The target is 2-dehydro-3-deoxyphosphogluconate aldolase/(4S)-4-hydroxy-2-oxoglutarate aldolase from Actinomycetes.

Target sequence: MERLTEILAQARVVPVIRRSTPDTAEPAARTLLDAGLPVIELTANTPDWAETLLRLHADYPHAVIGLGTVTSTGIAQEALHAGAHFLVSPWPVPQVRGFADEHGLPLCEGGFTPGEIASAASRGIAKLFPASTVGPAYLKSLIAVLPSGSAVMPTGGITLDSVPAWLAAGAIAVGVGSDLDRLPEVWRAL

Starting minibinder sequence: MSEEVEEALREAAEKYRRVKERVPYNAERLLEIFVERVRELIRRRFPGVDPDEAVRRFLELIA

Computed backbone of the complex, before any changes:
């Protein structure tokens, strides 16, 4: 988890790739990695995500690629087998937490309430989801009462134009799933 | 094979070994992907080299 925390802090933005077909998911991932983004997140509800991940490993051996929407140990096991560098759950999933701990695989555990976020941040990186429902002021309030150095990554409904506000509120990195065509330009300006 | 081709194949072998450590349970599929990448590399950069010969050399390097 320390290595992932440093990687996320440096990246500041994590593209989240959710597509209805693999022939749109893989090109989107390649465009972002070619632009120099160090971290991306594929999602378990994107078809053929495991095959996409294997192909990306072959072509981008230094990229850090996570798998999001991990809601079962079956999905977590597939992610391990496909070589995901980290897992992301949309909410607390105790059996996925147990799996991740057993295999030494970093987990960004999703949550929404202060208790969920505090619990997740005590064990690694907390994912605040869905972030757009509340906004950066909510994150700032959470950060103010969490231990110093707590890592929280807001995701869900975040626009590229709002990324600076989330970072200023204390996000370690921001998950963005929309306007990915514009993301490299906005990211370089950060 | 020329030294330039040999070096490209050694680079591919090193990438394969690095990635294989990450995906030990999918080694067969990963190998298939790398074999295709070697063929593509040879067709693109070394069109006078037989891709099957290059694949055989690659497989020797990762053995």
């Amino acid at each position: 988890m320390e290595r992932l925390t440093e990687i996320l802090a440096q990246a500041r933005v994590v593209p989240v790739i959710r597509r209805s077909t693999p022939d749109t998911a893989e090109p989107a991932a390649r465009t972002l990695l070619d632009a120099g983004l160090p971290v991306i997140e594929l999602t378990a509800n994107t078809p053929d995500w495991a095959e996409t991940l294997l192909r990306l490993h072959a072509d981008y051996p230094h990229a850090v690629i996570g798998l999001g929407t991990v809601t079962s140990t079956g999905i977590a096991q597939e992610a391990l087998h496909a070589g995901a560098h980290f897992l992301v759950s949309p909410w607390p999933v105790p059996q996925v937490r147990g799996f991740a701990d057993e295999h030494g695989l970093p987990l960004c555990e999703g949550g929404f309430t202060p208790g969920e976020i505090a619990s997740a941040a005590s064990r690694g990186i907390a994912k605040l989801f869905p972030a757009s429902t509340v906004g950066p002021a909510y994150l700032k309030s959470l950060i103010a009462v969490l231990p110093s150095g707590s890592a929280v990554m807001p995701t869900g409904g975040i626009t590229l134009d709002s990324v600076p506000a989330w970072l200023a509120a204390g996000a370690i990195a921001v998950g963005v799933g929309s306007d990915l065509d514009r993301l490299p330009e906005v990211w370089r300006a950060l | 094979m020329s030294e330039e081709v040999e070096e490209a194949l050694r680079e591919a072998a090193e990438k394969y070994r690095r990635v294989k450590e990450r995906v030990p349970y999918n080694a067969e599929r990963l190998l298939e992907i790398f074999v295709e990448r070697v063929r593509e590399l040879i067709r693109r950069r070394f069109p006078g080299v037989d891709p099957d010969e290059a694949v055989r050399r690659f497989l020797e390097l990762i053995a």

Every structure and binding effect described here is a computer prediction, with nothing measured.

## Mutant 1: positions 25 and 34

With Y to F at position 25 and F to Y at position 34, the mutant may well bind far less tightly than the parent sequence, meaning the best design so far.

The binder's Y25, in a loop, rests against target H81, while F34, in the second helix, covers target A58. One ring loses a hydroxyl and the other gains one. Burying a hydroxyl against alanine could be costly, but the mutant has no reliable docked structure to check.

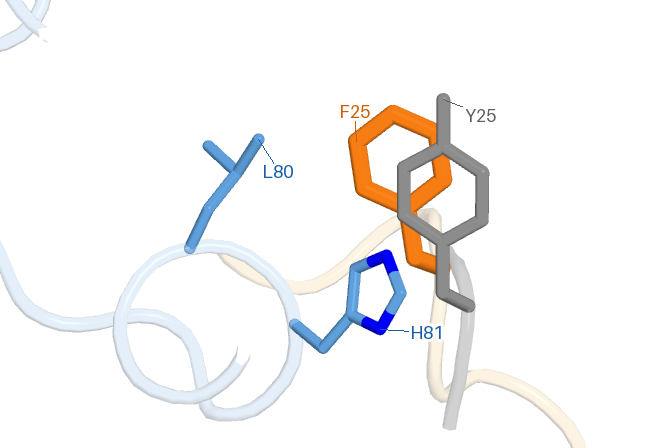
Y to F at position 25 near target L80 and H81, with the old side chain gray, the new one orange and target residues blue. Only one of the repeated predictions is pictured each time, with dashes for its possible hydrogen bonds; some don't hold up in repeat predictions, and the text doesn't count them.

## Mutant 2: positions 22 and 23

Under R to V at position 22 and V to I at position 23, predicted affinity goes down.

From the first helix, R22 lies against target H57, G83 and H85, hydrogen bonding to the last. Valine only grazes H85. In the loop, I23 keeps valine's contacts with target L54 and A82 and adds H57 and G83. Binder R18 also gains a hydrogen bond to target H62, and Y25 reaches target L80. These gains apparently fail to make up for the short side chain at 22.

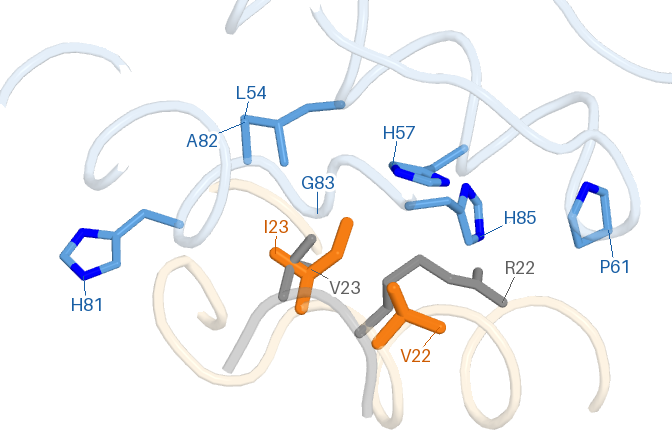
R to V at position 22 and V to I at position 23, with target L54, H57, A82, G83 and H85.

## Mutant 3: positions 18 and 37

Binding-wise, the mutant with R to H at position 18 and R to W at position 37 is predicted to be severely impaired.

In the parent sequence, first-helix R18 leans on target P61 and H62, and second-helix R37 forms a salt bridge with target D59. Tryptophan cannot pair charges, which may help explain why the model finds no convincing placement.

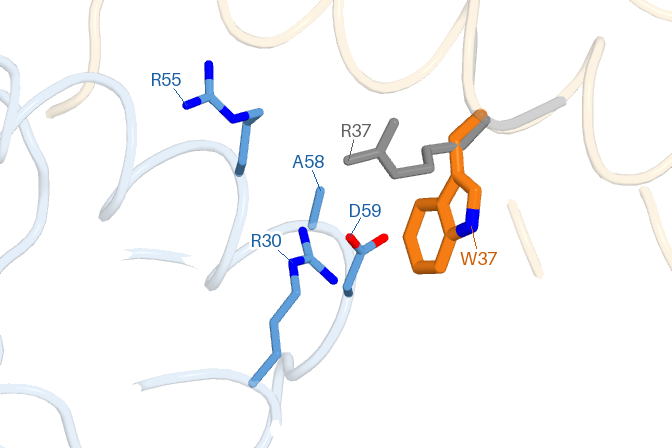
R to W at position 37, overlaid on the parent's pose, with target R30, R55, A58 and D59.

## Mutant 4: positions 22 and 33

Let's talk about R to L at position 22 with I to Y at position 33. The pair is predicted to hurt binding badly.

Leucine gives up the hydrogen bond to target H85. Tyrosine brings a large, polar-tipped ring to the second helix, where I33 fits against target L54 and R55. The docking becomes uncertain, and either replacement could be responsible.

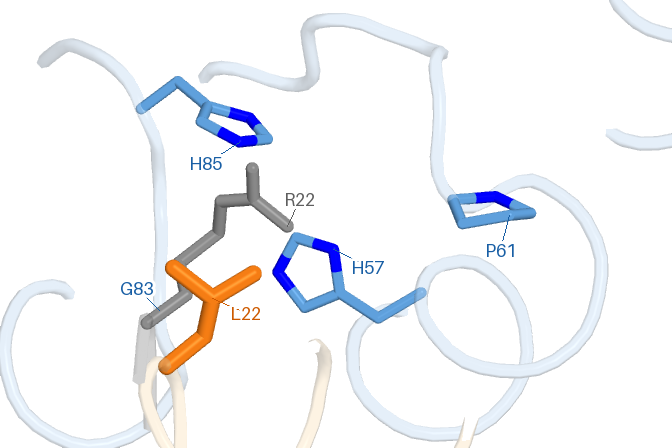
R to L at position 22, with target H57, P61, G83 and H85.

## Mutant 5: positions 19 and 22

Compared with the parent sequence, V to A at position 19 plus R to K at position 22 produces much looser predicted binding.

V19, in the first helix, touches target H57 and P61, and alanine offers less nonpolar surface. Lysine keeps the charge at 22 but lacks arginine's flat, hydrogen-bonding tip. No dependable complex emerges, perhaps because both replacements thin the cover over H57.

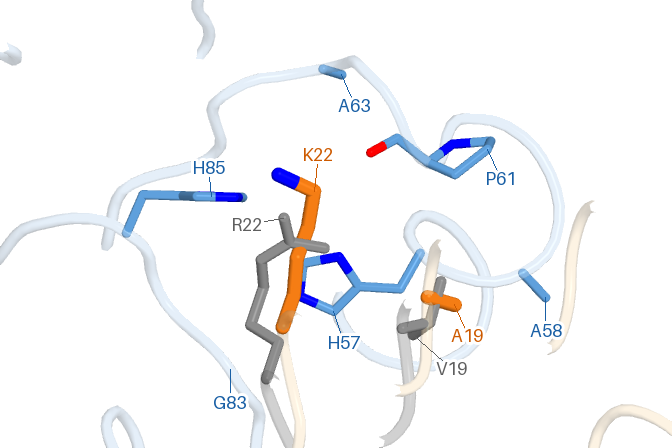
V to A at position 19 and R to K at position 22, with target H57, P61, G83 and H85.

## Mutant 6: positions 29 and 33

The mutant carrying R to Q at position 29 and I to F at position 33 may well bind far more weakly than its parent.

Second-helix R29 touches target L54 and forms a salt bridge with E51, though it sits near the like-charged R55. Glutamine removes both the attraction and the repulsion, while a ring at 33 may crowd L54 and R55. The binder's placement is too doubtful to tell.

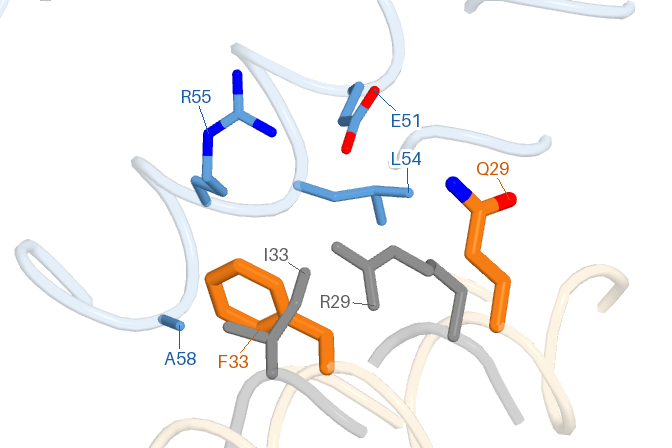
R to Q at position 29 and I to F at position 33, with target E51, L54, R55 and A58.

## Mutant 7: positions 25 and 30

Under Y to K at position 25 and L to H at position 30, computed affinity falls sharply.

Lysine removes the ring that meets target H81. The binder's L30 only brushes target L54, so a polar histidine there might do more to unsettle the second helix than the interface. The model cannot dock this mutant with any certainty.

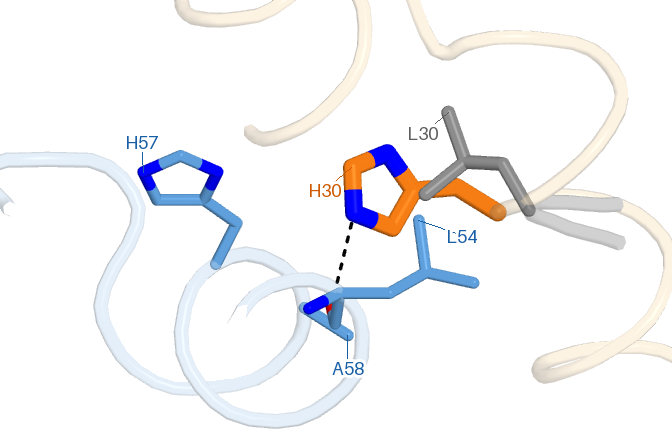
L to H at position 30, with target L54, H57 and A58.

## Mutant 8: positions 25 and 34

Predicted binding is heavily impaired with Y to L at position 25 and F to H at position 34.

Leucine offers target H81 no flat aromatic face, and histidine is a more polar partner than phenylalanine for target A58. Either could matter, as no trustworthy arrangement emerges.

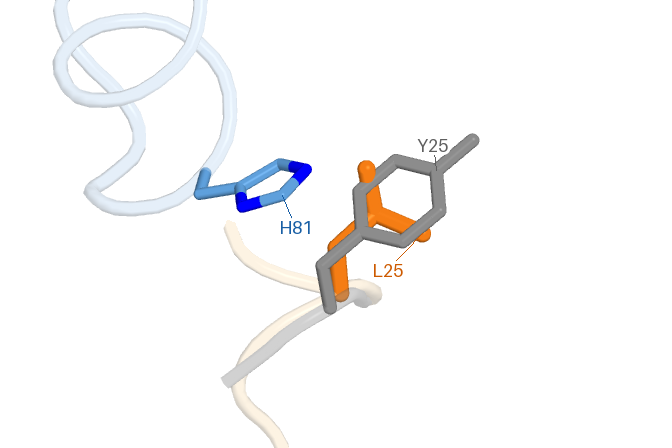
Y to L at position 25, beside target H81.

## Mutant 9: positions 15 and 37

Next come K to R at position 15 and R to K at position 37. Together they help predicted binding.

K15, in the first helix, touches target P61. Arginine keeps that contact and adds a hydrogen bond to the backbone of target A58. K37 preserves the salt bridge with target D59, settles against A58, and is no longer close to the like-charged target R30. Binder V19 loses touch with P61.

The gain could come from the new bond, reduced repulsion or both. This mutant becomes the parent sequence.

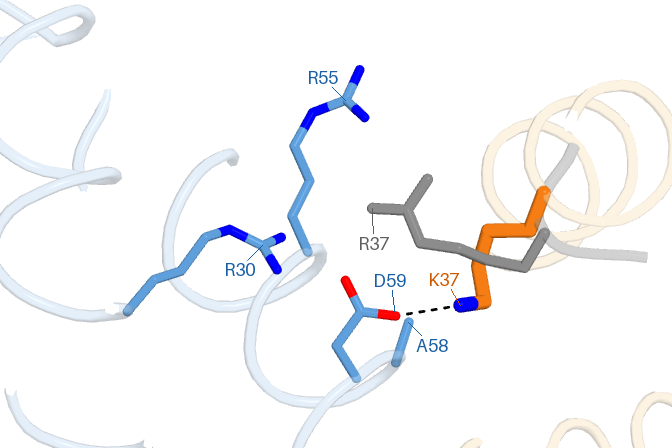
R to K at position 37, with target R30, R55, A58 and D59.

## Mutant 10: positions 22 and 25

Relative to the new parent sequence, R to K at position 22 with Y to F at position 25 gives looser predicted binding.

In this parent, R22 hydrogen bonds to both target H85 and the G83 backbone. Lysine trades these, and the contact with H57, for a hydrogen bond to the backbone of target P61. F25 still meets target H81, so position 22 is the likelier cause.

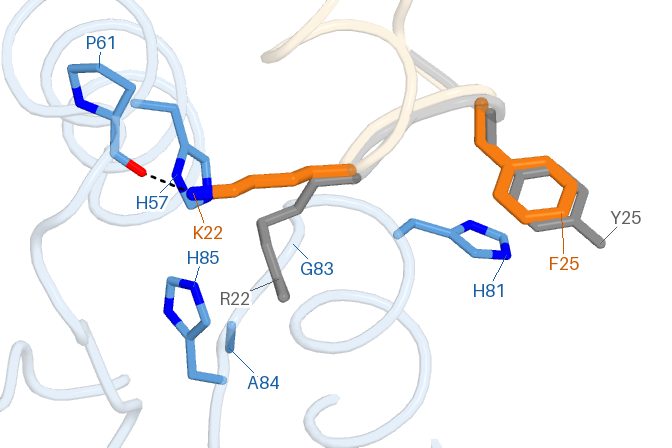
R to K at position 22 and Y to F at position 25, with target H57, P61, H81, G83 and H85.

## Mutant 11: positions 34 and 36

With F to I at position 34 and E to R at position 36, the mutant may well bind much less tightly.

In the parent's second helix, E36 forms a salt bridge with target R55, so arginine would turn attraction into repulsion. Isoleucine also removes the ring over target A58. The prediction settles on no clear binding mode.

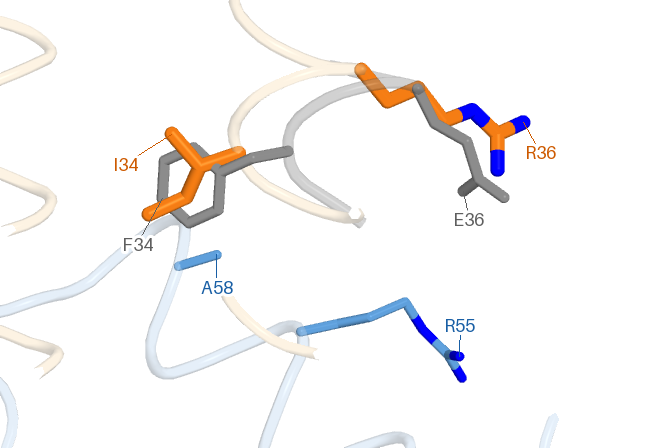
F to I at position 34 and E to R at position 36, with target R55 and A58.

## Mutant 12: positions 22 and 25

Under R to P at position 22 and Y to F at position 25, modelled affinity drops steeply.

Proline cannot make arginine's hydrogen bonds to target G83 and H85, and it may distort the end of the first helix. F25 still allowed docking when paired with K22, so this mutant's failure to dock credibly points toward proline.

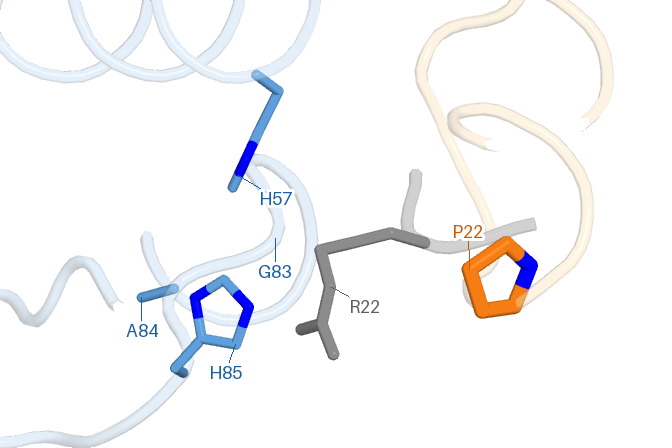
R to P at position 22, overlaid on the parent's pose, with target H57, G83, A84 and H85.

## Mutant 13: positions 22 and 25

Binding-wise, the mutant with R to L at position 22 and Y to W at position 25 is predicted to be improved.

L22 gives up arginine's hydrogen bonds but still lies against target H57 and G83. The broader ring of W25 spans target L80 as well as H81. Nonpolar contact seems to compensate for the lost bonds, though neither replacement is tested alone. Since L22 also appeared in mutant 4, tyrosine at 33 now looks the likelier problem there. Both replacements join the parent sequence.

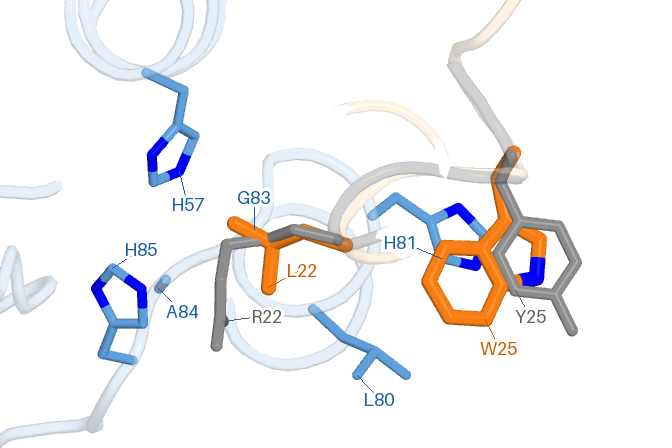
R to L at position 22 and Y to W at position 25, with target H57, L80, H81, G83 and H85.

## Mutant 14: positions 25 and 26

Consider W to L at position 25 with N to V at position 26. The pair is expected to hurt binding greatly.

The loop's N26 touches target L54 and hydrogen bonds to the H81 backbone, a bond valine's side chain cannot make. Leucine also offers target L80 and H81 less surface than tryptophan. The loop plausibly loses its hold, though the modelled complex is too uncertain to show it.

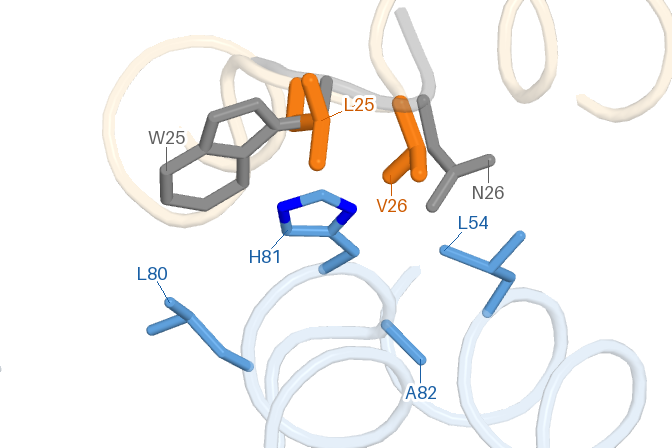
W to L at position 25 and N to V at position 26, overlaid on the parent's pose, with target L54, L80, H81 and A82.

## Mutant 15: positions 25 and 37

Compared with the parent sequence, W to E at position 25 plus K to R at position 37 yields weaker predicted binding.

E25 reaches target H81 but loses L80. R37 keeps the salt bridge with target D59, but leaves A58 and again approaches target R30. Lost nonpolar contact and renewed repulsion may both contribute.

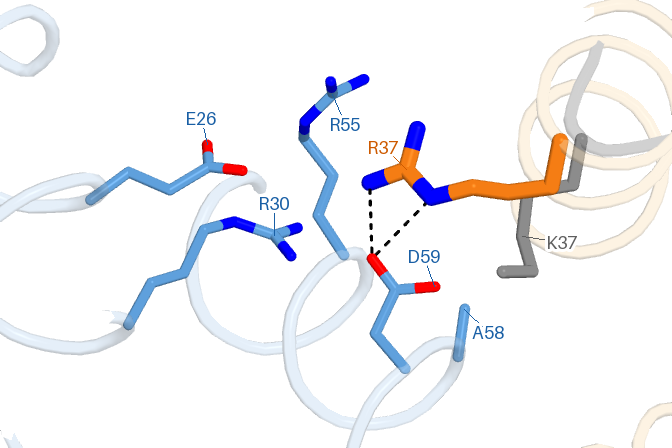
K to R at position 37, with target R30, R55, A58 and D59.

## What this target wants

The best design is mutant 13, which carries R15, L22, W25 and K37. It is predicted to bind far better than the start, with a confidently modelled interface.

Final sequence: MSEEVEEALREAAERYRRVKELVPWNAERLLEIFVEKVRELIRRRFPGVDPDEAVRRFLELIA

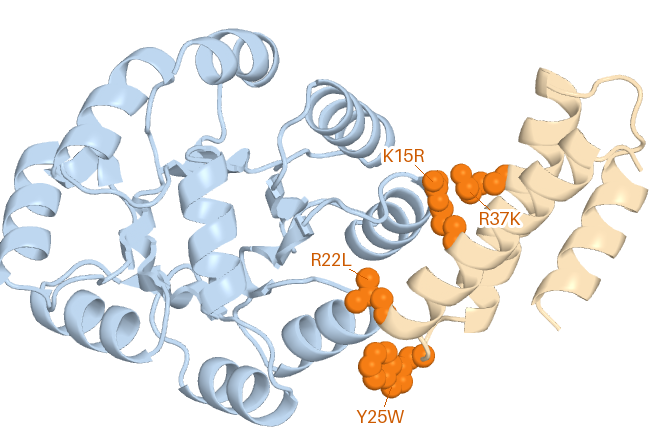
The final complex, with the target pale blue, the binder pale orange and side chains that differ from the start as orange spheres.

Because every replacement comes in a pair, preferences at single positions are inferences. The predictions favor nonpolar cover along the target: binder V19 and L22 at H57, V23 and I33 at L54, F34 at A58, and a broad ring, W25, across L80 and H81.

Around these, they favor hydrogen bonds from binder R15 and N26 to the backbones of target A58 and H81. They also favor positive side chains at 29 and 37 for target E51 and D59, with lysine at 37 staying clear of target R30.

The modelled results argue against valine, lysine or proline at 22, nonaromatic residues at 25, rings at 33, replacing F34, and a positive charge at 36 facing target R55.